MJ0978 is an uncharacterized protein from the archaeon Methanocaldococcus jannaschii. The site considered here comprises an exposed run of β-strand, which pairs with the first strand of an 87-residue minibinder, and the surrounding loops and helical segments.

Target sequence: MGEIILNIRELNLKGEVYRVVNGYAKVKFEEFGVAENMIKYKFISPWIALNEKNYLEYKELDEDGKKELLEKILVGNILSMSKYLDYTVEEKLKAGLLEYEDFVVKYKGNKFIGFWGEFLVNFNIPNYLGIGRKVSKGFGSVIRVEE

Starting binder sequence: MKILNDKNYFMVAEIGMKYRIENLKKKGKKKIYTLREFLGFRLDEKGNIKKIGELSKEYDPDASDKVIKAFLKEAIKILKELLKELK

In silico complex, binder last:
Amino acid sequence: MGEIILNIRELNLKGEVYRVVNGYAKVKFEEFGVAENMIKYKFISPWIALNEKNYLEYKELDEDGKKELLEKILVGNILSMSKYLDYTVEEKLKAGLLEYEDFVVKYKGNKFIGFWGEFLVNFNIPNYLGIGRKVSKGFGSVIRVEE
Amino acid sequence: MKILNDKNYFMVAEIGMKYRIENLKKKGKKKIYTLREFLGFRLDEKGNIKKIGELSKEYDPDASDKVIKAFLKEAIKILKELLKELK
Repeated sequence: MGEIILNIRELNLKGEVYRVVNGYAKVKFEEFGVAENMIKYKFISPWIALNEKNYLEYKELDEDGKKELLEKILVGNILSMSKYLDYTVEEKLKAGLLEYEDFVVKYKGNKFIGFWGEFLVNFNIPNYLGIGRKVSKGFGSVIRVEE
Repeated sequence: MKILNDKNYFMVAEIGMKYRIENLKKKGKKKIYTLREFLGFRLDEKGNIKKIGELSKEYDPDASDKVIKAFLKEAIKILKELLKELK
């Protein structure tokens, strides 16, 4: 099933009318789950990797320690995503961060540390799928890098 | 339709729309709002949706969350009906 025109003409919410000019869906079937080889991805929205508990740990680590912590969190985020999607991971995941950087992200009056960069993992992740915290708000989305 | 391993079957839907507010009291040019969201669907061996997850989204900063949610609800409903026809 490729591209579908959604036949939604308008929405009426609390007496306000919203006219739909056009609507579409593009559907693609993709592989999800453990992969035989390492696959390269990059974040296309900020990755919110840290929570209140590990934020302080992160700040006190040296560069090698930070990398190791983030790689552990990355695997954990992929496992959490898999569990949410009812997929059982039956093999050990291996992850490696490549080029990456942290920066401050502001969201609804709060500040978070977000991450950009590229990583390798032996896991098939469909393009635009999010990992980490606040995925429902558009954070942590990835795409596969073809090289 | 392809034959897939149940453990690896996953459908990604890019859902987009453009809309305007009809009864806007504000004078002038009516703004066209844009929504683009990616949804993921885990399917069972019969093609039924087991899980739905939001993947990523792009929308105008001043867009109403209520409108976005209402549109997505209708879009998902349509996609579910189409999947039933593929059985």

All structures and binding effects are computed estimates, untested by experiment. Each candidate is compared with the reference, the best design so far, beginning with the starting binder. Substitutions always refer to the binder.

## Candidate 1: positions 10 and 21

For Phe10 to Ile with Ile21 to Ser, the model predicts improved binding. In the first strand, Ile10 keeps the backbone bond to target Glu30 and the packing against Phe32 and Pro126, but no longer reaches Leu85. Ser21, like isoleucine, rests on target Tyr18. These contacts do not explain the gain. Both substitutions enter the reference.

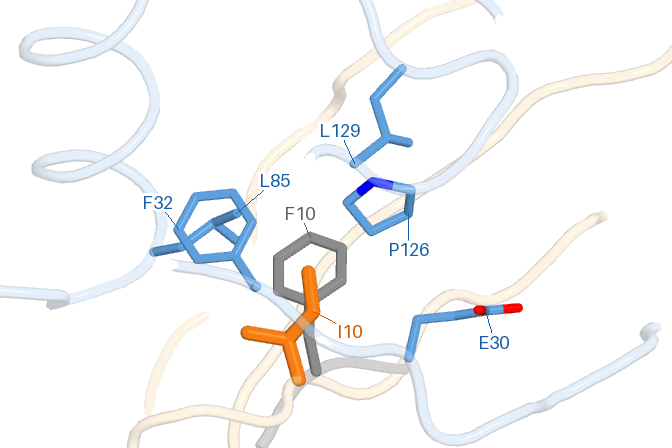
Phe10 to Ile near target Phe32, Leu85 and Pro126, with the old side chain gray, the new one orange and target residues blue. Dashes in these pictures mark polar contacts in a single prediction; only those that persist from model to model count as bonds in the text.

## Candidate 2: positions 66, 67 and 72

Together, Lys66 to Glu, Val67 to Leu and Leu72 to Lys in the helix favor predicted binding. Charge reversal moves position 66's salt bridge from target Glu16 to Lys14. Leu67 retains the packing on target Leu13 and Tyr18, while position 72, previously without a stable partner, grazes target Ser136. Charge matching and fuller packing may contribute, but cannot be separated. All three are carried forward.

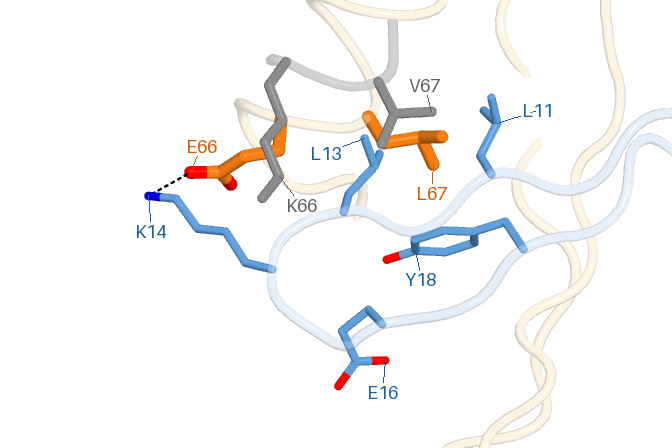
Val67 to Leu and Lys66 to Glu near target Leu13, Lys14, Glu16 and Tyr18.

## Candidate 3: positions 3 and 56

With Ile3 to Lys and Ser56 to Ala, modeled binding holds steady. Either residue at loop position 3 lies against target Phe29. In the fourth strand, Ala56 packs against target Tyr128 and, like serine, bonds to its backbone, suggesting that the hydroxyl is dispensable. Neither is kept.

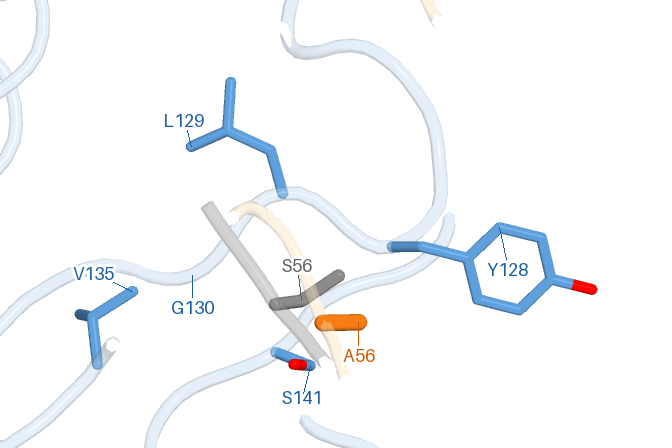
Ser56 to Ala beside target Tyr128 and Leu129.

## Candidate 4: position 57

The model predicts improved binding for Lys57 to Gly. This fourth-strand lysine lies against target Ser136 and Lys137, whereas glycine only brushes Val135 and Gly138. Binder Tyr59 gains contact with target Lys137, so removing a long, positive side chain may let the neighboring segment settle. Gly57 joins the reference.

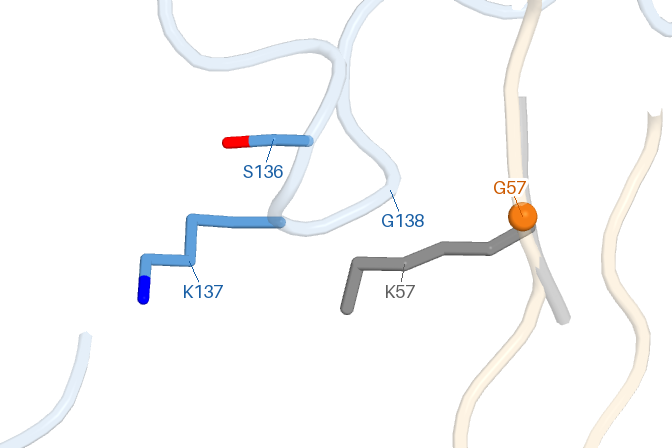
Lys57 to Gly beside target Ser136, Lys137 and Gly138.

## Candidate 5: positions 14, 17 and 55

Combining Glu14 to Asp, Met17 to Leu and Leu55 to His has a neutral influence on predicted binding. In the first strand, Asp14 preserves the contacts with target Tyr24 and Lys26, while Leu17 keeps target Val20 but loses Leu6. Loop residue His55 still meets target Leu85 and Leu129, without the backbone bond to Gly130. New hydrogen bonds elsewhere may compensate. The reference stands.

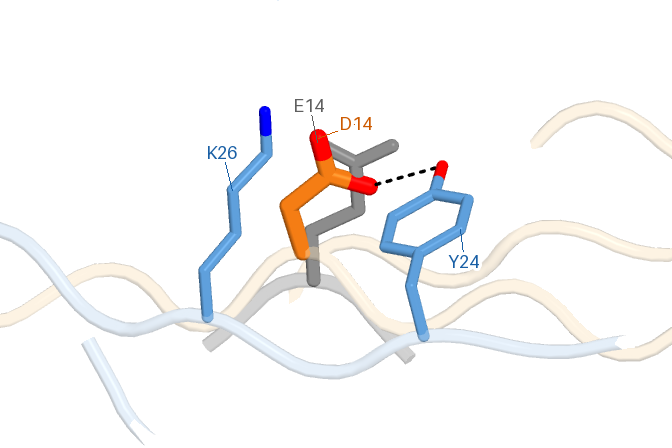
Glu14 to Asp against target Tyr24 and Lys26.

## Candidate 6: position 8

With Asn8 to Met, computed binding is essentially unchanged. This loop position keeps its backbone bond to target Phe32 and trades a hydrogen bond to Tyr87 for packing against it, apparently an even exchange. Asn8 stays.

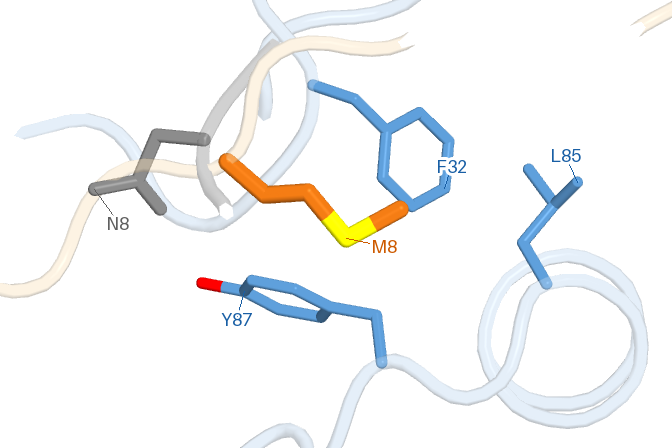
Asn8 to Met near target Phe32 and Tyr87.

## Candidate 7: positions 8 and 16

For Asn8 to Phe with Gly16 to Lys, the model indicates unaltered binding. Phe8 replaces the hydrogen bond to target Tyr87 with packing against Phe32 and Tyr87. First-strand Lys16 adds side-chain contact with target Tyr24. Both keep their backbone bonds, which may matter more than the added surface. Neither is adopted.

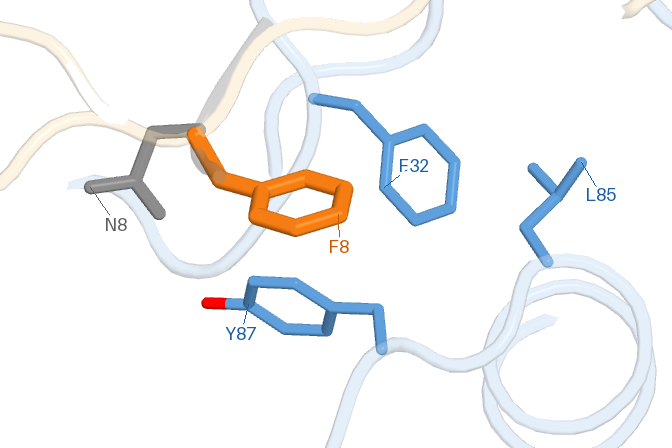
Asn8 to Phe near target Phe32, Leu85 and Tyr87.

## Candidate 8: positions 21 and 50

Ser21 to Pro with Lys50 to Thr is neutral for predicted binding. Pro21 stays on target Tyr18 and also meets Glu16, while third-strand Thr50 gives up a marginal contact with target Asp86. Proline may be tolerated because position 21 donates no backbone hydrogen bond to the target. The reference is unchanged.

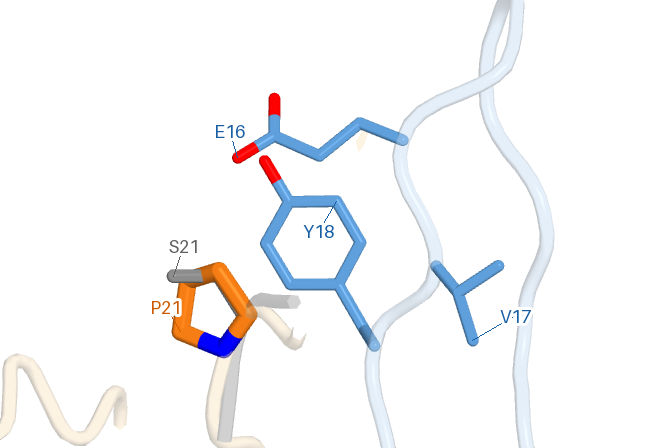
Ser21 to Pro beside target Glu16 and Tyr18.

## Candidate 9: positions 7 and 22

With Lys7 to Phe and Glu22 to Trp, modeled binding stays level. Loop position 7 loses its salt bridge to target Glu90 and only skims Tyr87. First-strand Trp22 loses packing on target Val17 and Arg19, but keeps the backbone bond to Val17, which may suffice. Neither is retained.

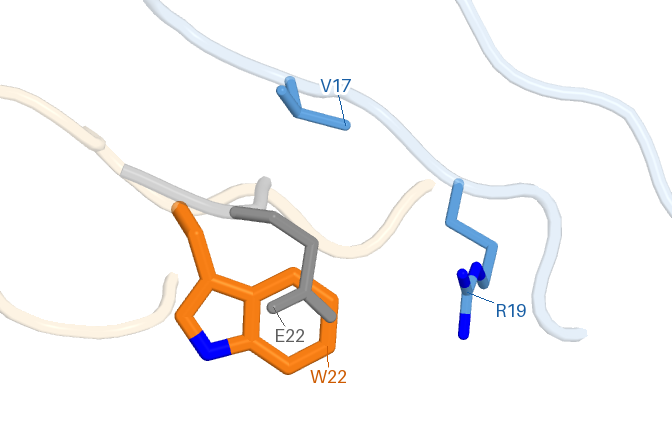
Glu22 to Trp near target Val17 and Arg19.

## Candidate 10: position 12

For Val12 to Gln, the model predicts slightly improved binding. This first-strand position remains paired with target Lys28 and packed against Glu30. Glutamine exchanges contact with target Pro126 for a hydrogen bond to the backbone of Asn127, plausibly a small net benefit. Gln12 is carried forward.

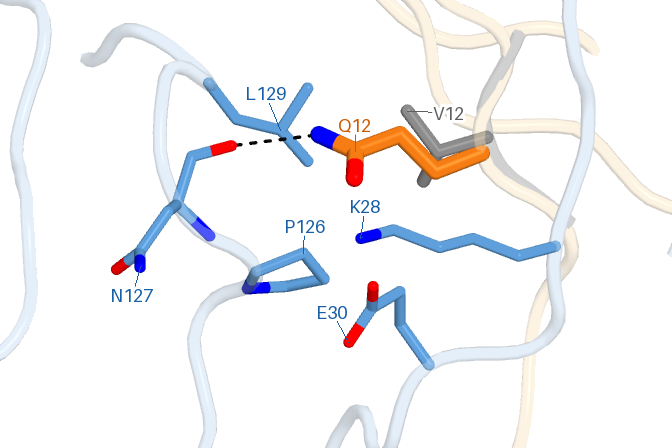
Val12 to Gln near target Lys28, Glu30, Pro126 and Asn127.

## Candidate 11: position 24

Leu24 to Trp, in the loop after the first strand, has a neutral influence on computed binding. Leucine touches target Gly15 and Val17, whereas tryptophan meets only Gly15, so its larger surface seems to go unused. Leu24 remains.

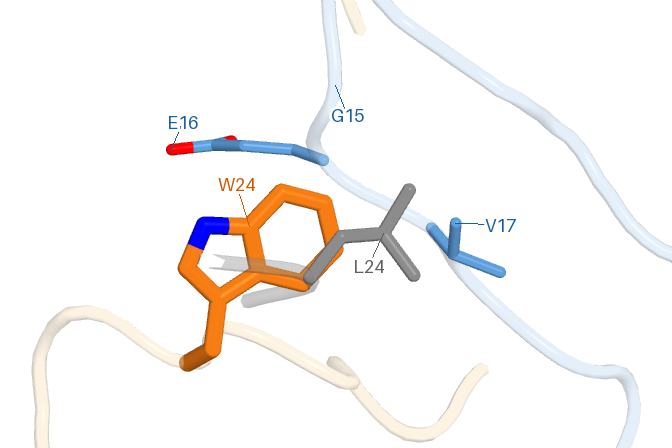
Leu24 to Trp near target Gly15 and Val17, with the old binder superimposed on the new pose.

## Candidate 12: positions 12 and 58

With Gln12 to Val and Glu58 to Gln, predicted binding holds steady. Valine regains target Pro126 and loses the bond to Asn127. Either residue at fourth-strand position 58 scarcely reaches target Ile44 and Tyr128. The result suggests that any advantage of Gln12 is small. The reference stands.

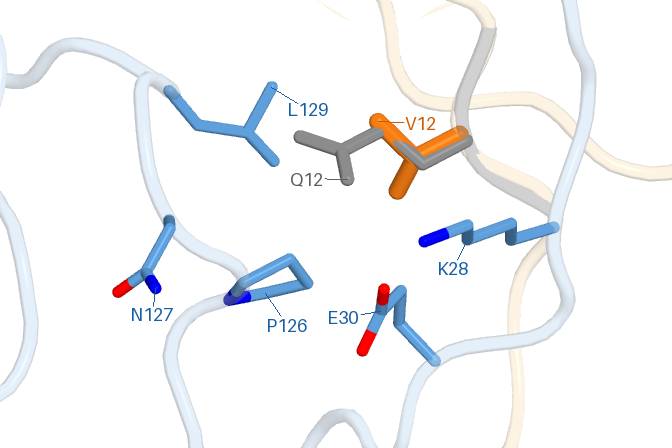
Gln12 to Val near target Pro126 and Asn127.

## Candidate 13: position 42

The model predicts impaired binding for Arg42 to Gln. From the second strand, arginine donates a hydrogen bond to the backbone of target Leu85, whereas glutamine merely grazes Asp86. The shorter, uncharged side chain probably cannot anchor this acidic spot, and contacts near the binder's amino terminus also shift. Arg42 is kept.

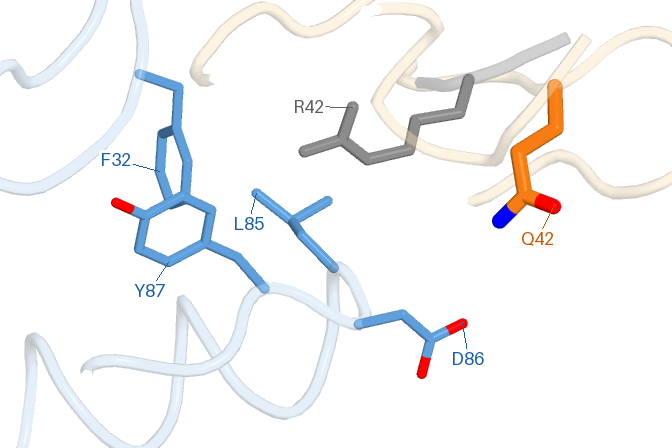
Arg42 to Gln near target Leu85 and Asp86.

## Candidate 14: position 50

Lys50 to Ile in the third strand is neutral for modeled binding. A faint contact with target Asp86 disappears, as with threonine, suggesting a peripheral position. Lys50 stays.

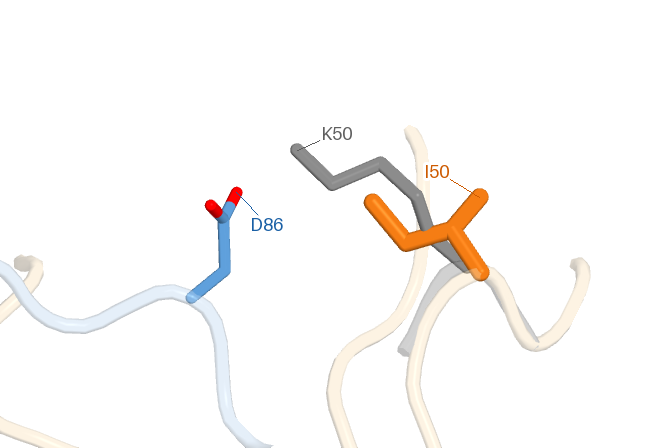
Lys50 to Ile near target Asp86.

## Candidate 15: positions 8 and 12

With Asn8 to Phe and Gln12 to Val, computed binding remains about the same. Hydrogen bonds to target Tyr87 and Asn127 are lost, while Phe8 lies against target Phe32 and Tyr87. Backbone pairing survives at both positions, which may explain their tolerance. Neither is adopted.

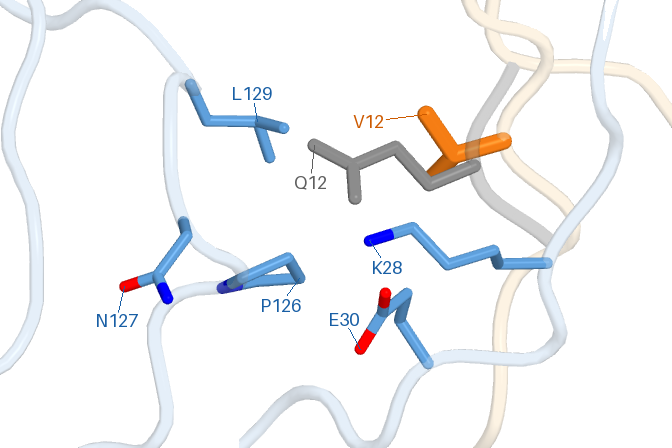
Gln12 to Val near target Lys28, Glu30 and Asn127.

## Candidate 16: position 54

For Glu54 to Tyr, the model indicates slightly impaired binding. The loop glutamate contacts target Tyr84 and Val135; tyrosine adds Met81, Leu85, Leu129 and a bond to the Gly130 backbone. Elsewhere, however, binder Asn8 loses its hydrogen bond to target Tyr87, and binder Glu14 its salt bridge to target Lys26. Accommodating the ring may disturb the wider fit. Glu54 remains.

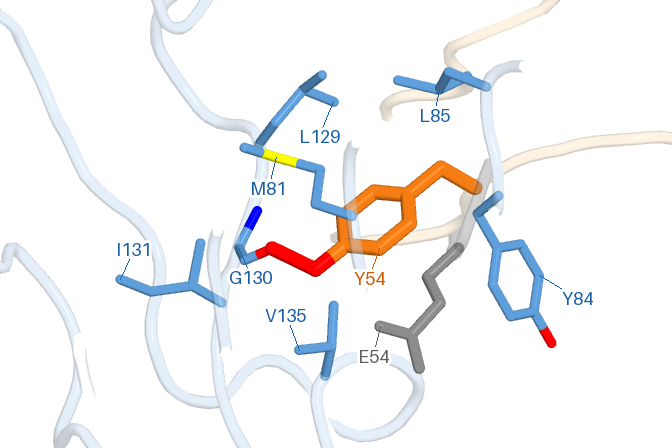
Glu54 to Tyr among target Met81, Tyr84, Leu85, Leu129, Gly130 and Val135.

## Candidate 17: position 85

Glu85 to Lys, near the end of the binder's helix, has a neutral influence on predicted binding. Glutamate has no lasting target contact and lysine only brushes target Ile4, so charge seems unimportant here. The reference is unchanged.

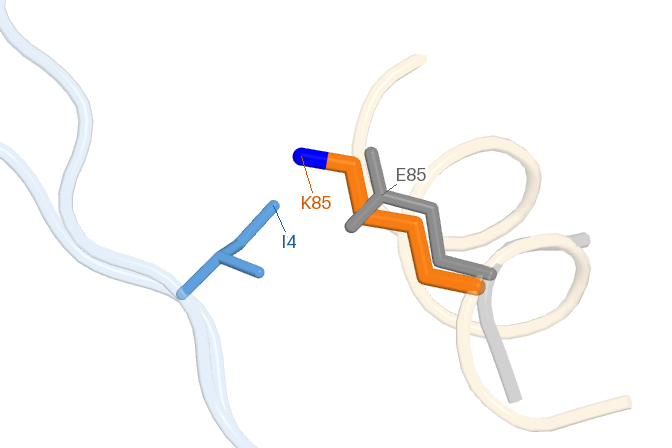
Glu85 to Lys near target Ile4.

## Candidate 18: position 51

With Lys51 to Asn, modeled binding holds steady. This third-strand position keeps its contact with target Asp86 and adds Leu85, suggesting that a positive charge is unnecessary. The substitution is not kept.

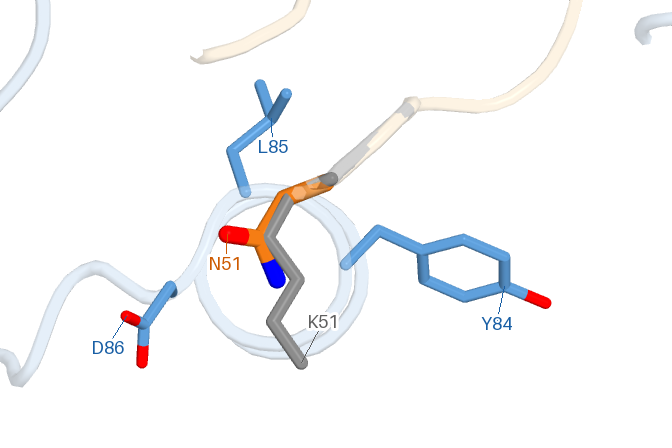
Lys51 to Asn beside target Leu85 and Asp86.

## Candidate 19: position 17

The model predicts slightly impaired binding for Met17 to Lys. This first-strand position keeps target Val20, loses Leu6 and brings a positive charge close to Arg9. Because leucine also loses target Leu6 in an earlier, neutral combination, the charge is the likelier cause. Met17 is retained.

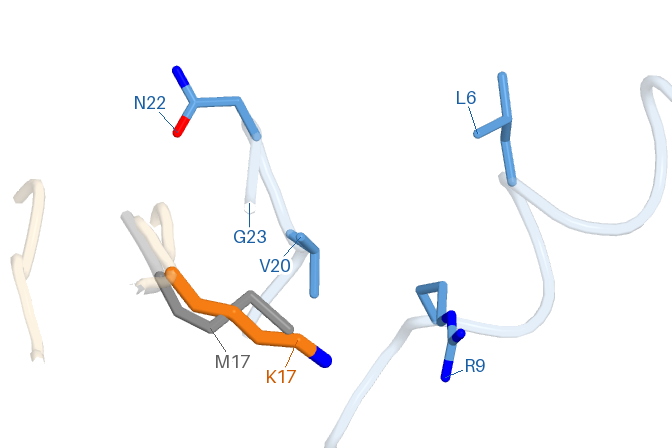
Met17 to Lys near target Leu6, Arg9 and Val20.

## The resulting design and its interface

Candidate 10 ranks highest, with predicted binding far better than that of the starting binder. It carries Phe10 to Ile, Val12 to Gln, Ile21 to Ser, Lys57 to Gly, Lys66 to Glu, Val67 to Leu and Leu72 to Lys.

Final binder sequence: MKILNDKNYIMQAEIGMKYRSENLKKKGKKKIYTLREFLGFRLDEKGNIKKIGELSGEYDPDASDELIKAFKKEAIKILKELLKELK

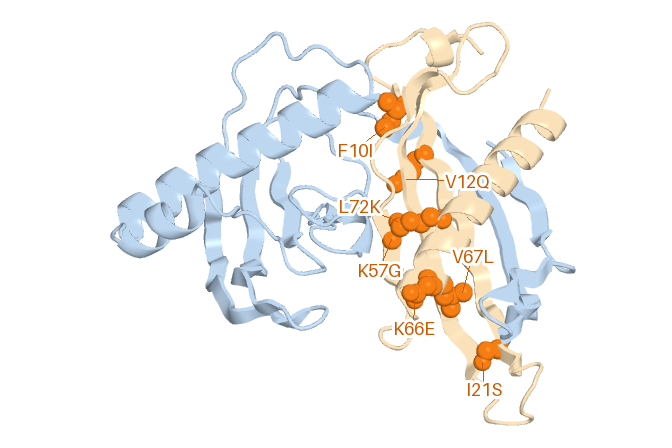
The final complex, with the target pale blue, the binder pale orange and side chains that differ from the start as orange spheres.

The predictions favor a binder whose positions 8 to 22 pair, backbone to backbone, with the target between Val17 and Phe32. Along this stretch, they support nonpolar side chains at position 10, against target Phe32 and Pro126, and at 17, against target Val20, with a slight preference for glutamine at 12. Beyond it, they favor arginine at 42, reaching the backbone of target Leu85, and glycine at 57. In the helix, an acid at 66, leucine at 67 and lysine at 72 are supported only as a group, as are Ile10 and Ser21 in the strand.

The models disfavor shortening binder Arg42 to glutamine and, more mildly, placing a positive charge at 17 or a bulky tyrosine at 54. Larger hydrophobic residues at binder positions 8 and 24, and charge changes at 50, 51 and 85, bring no predicted benefit.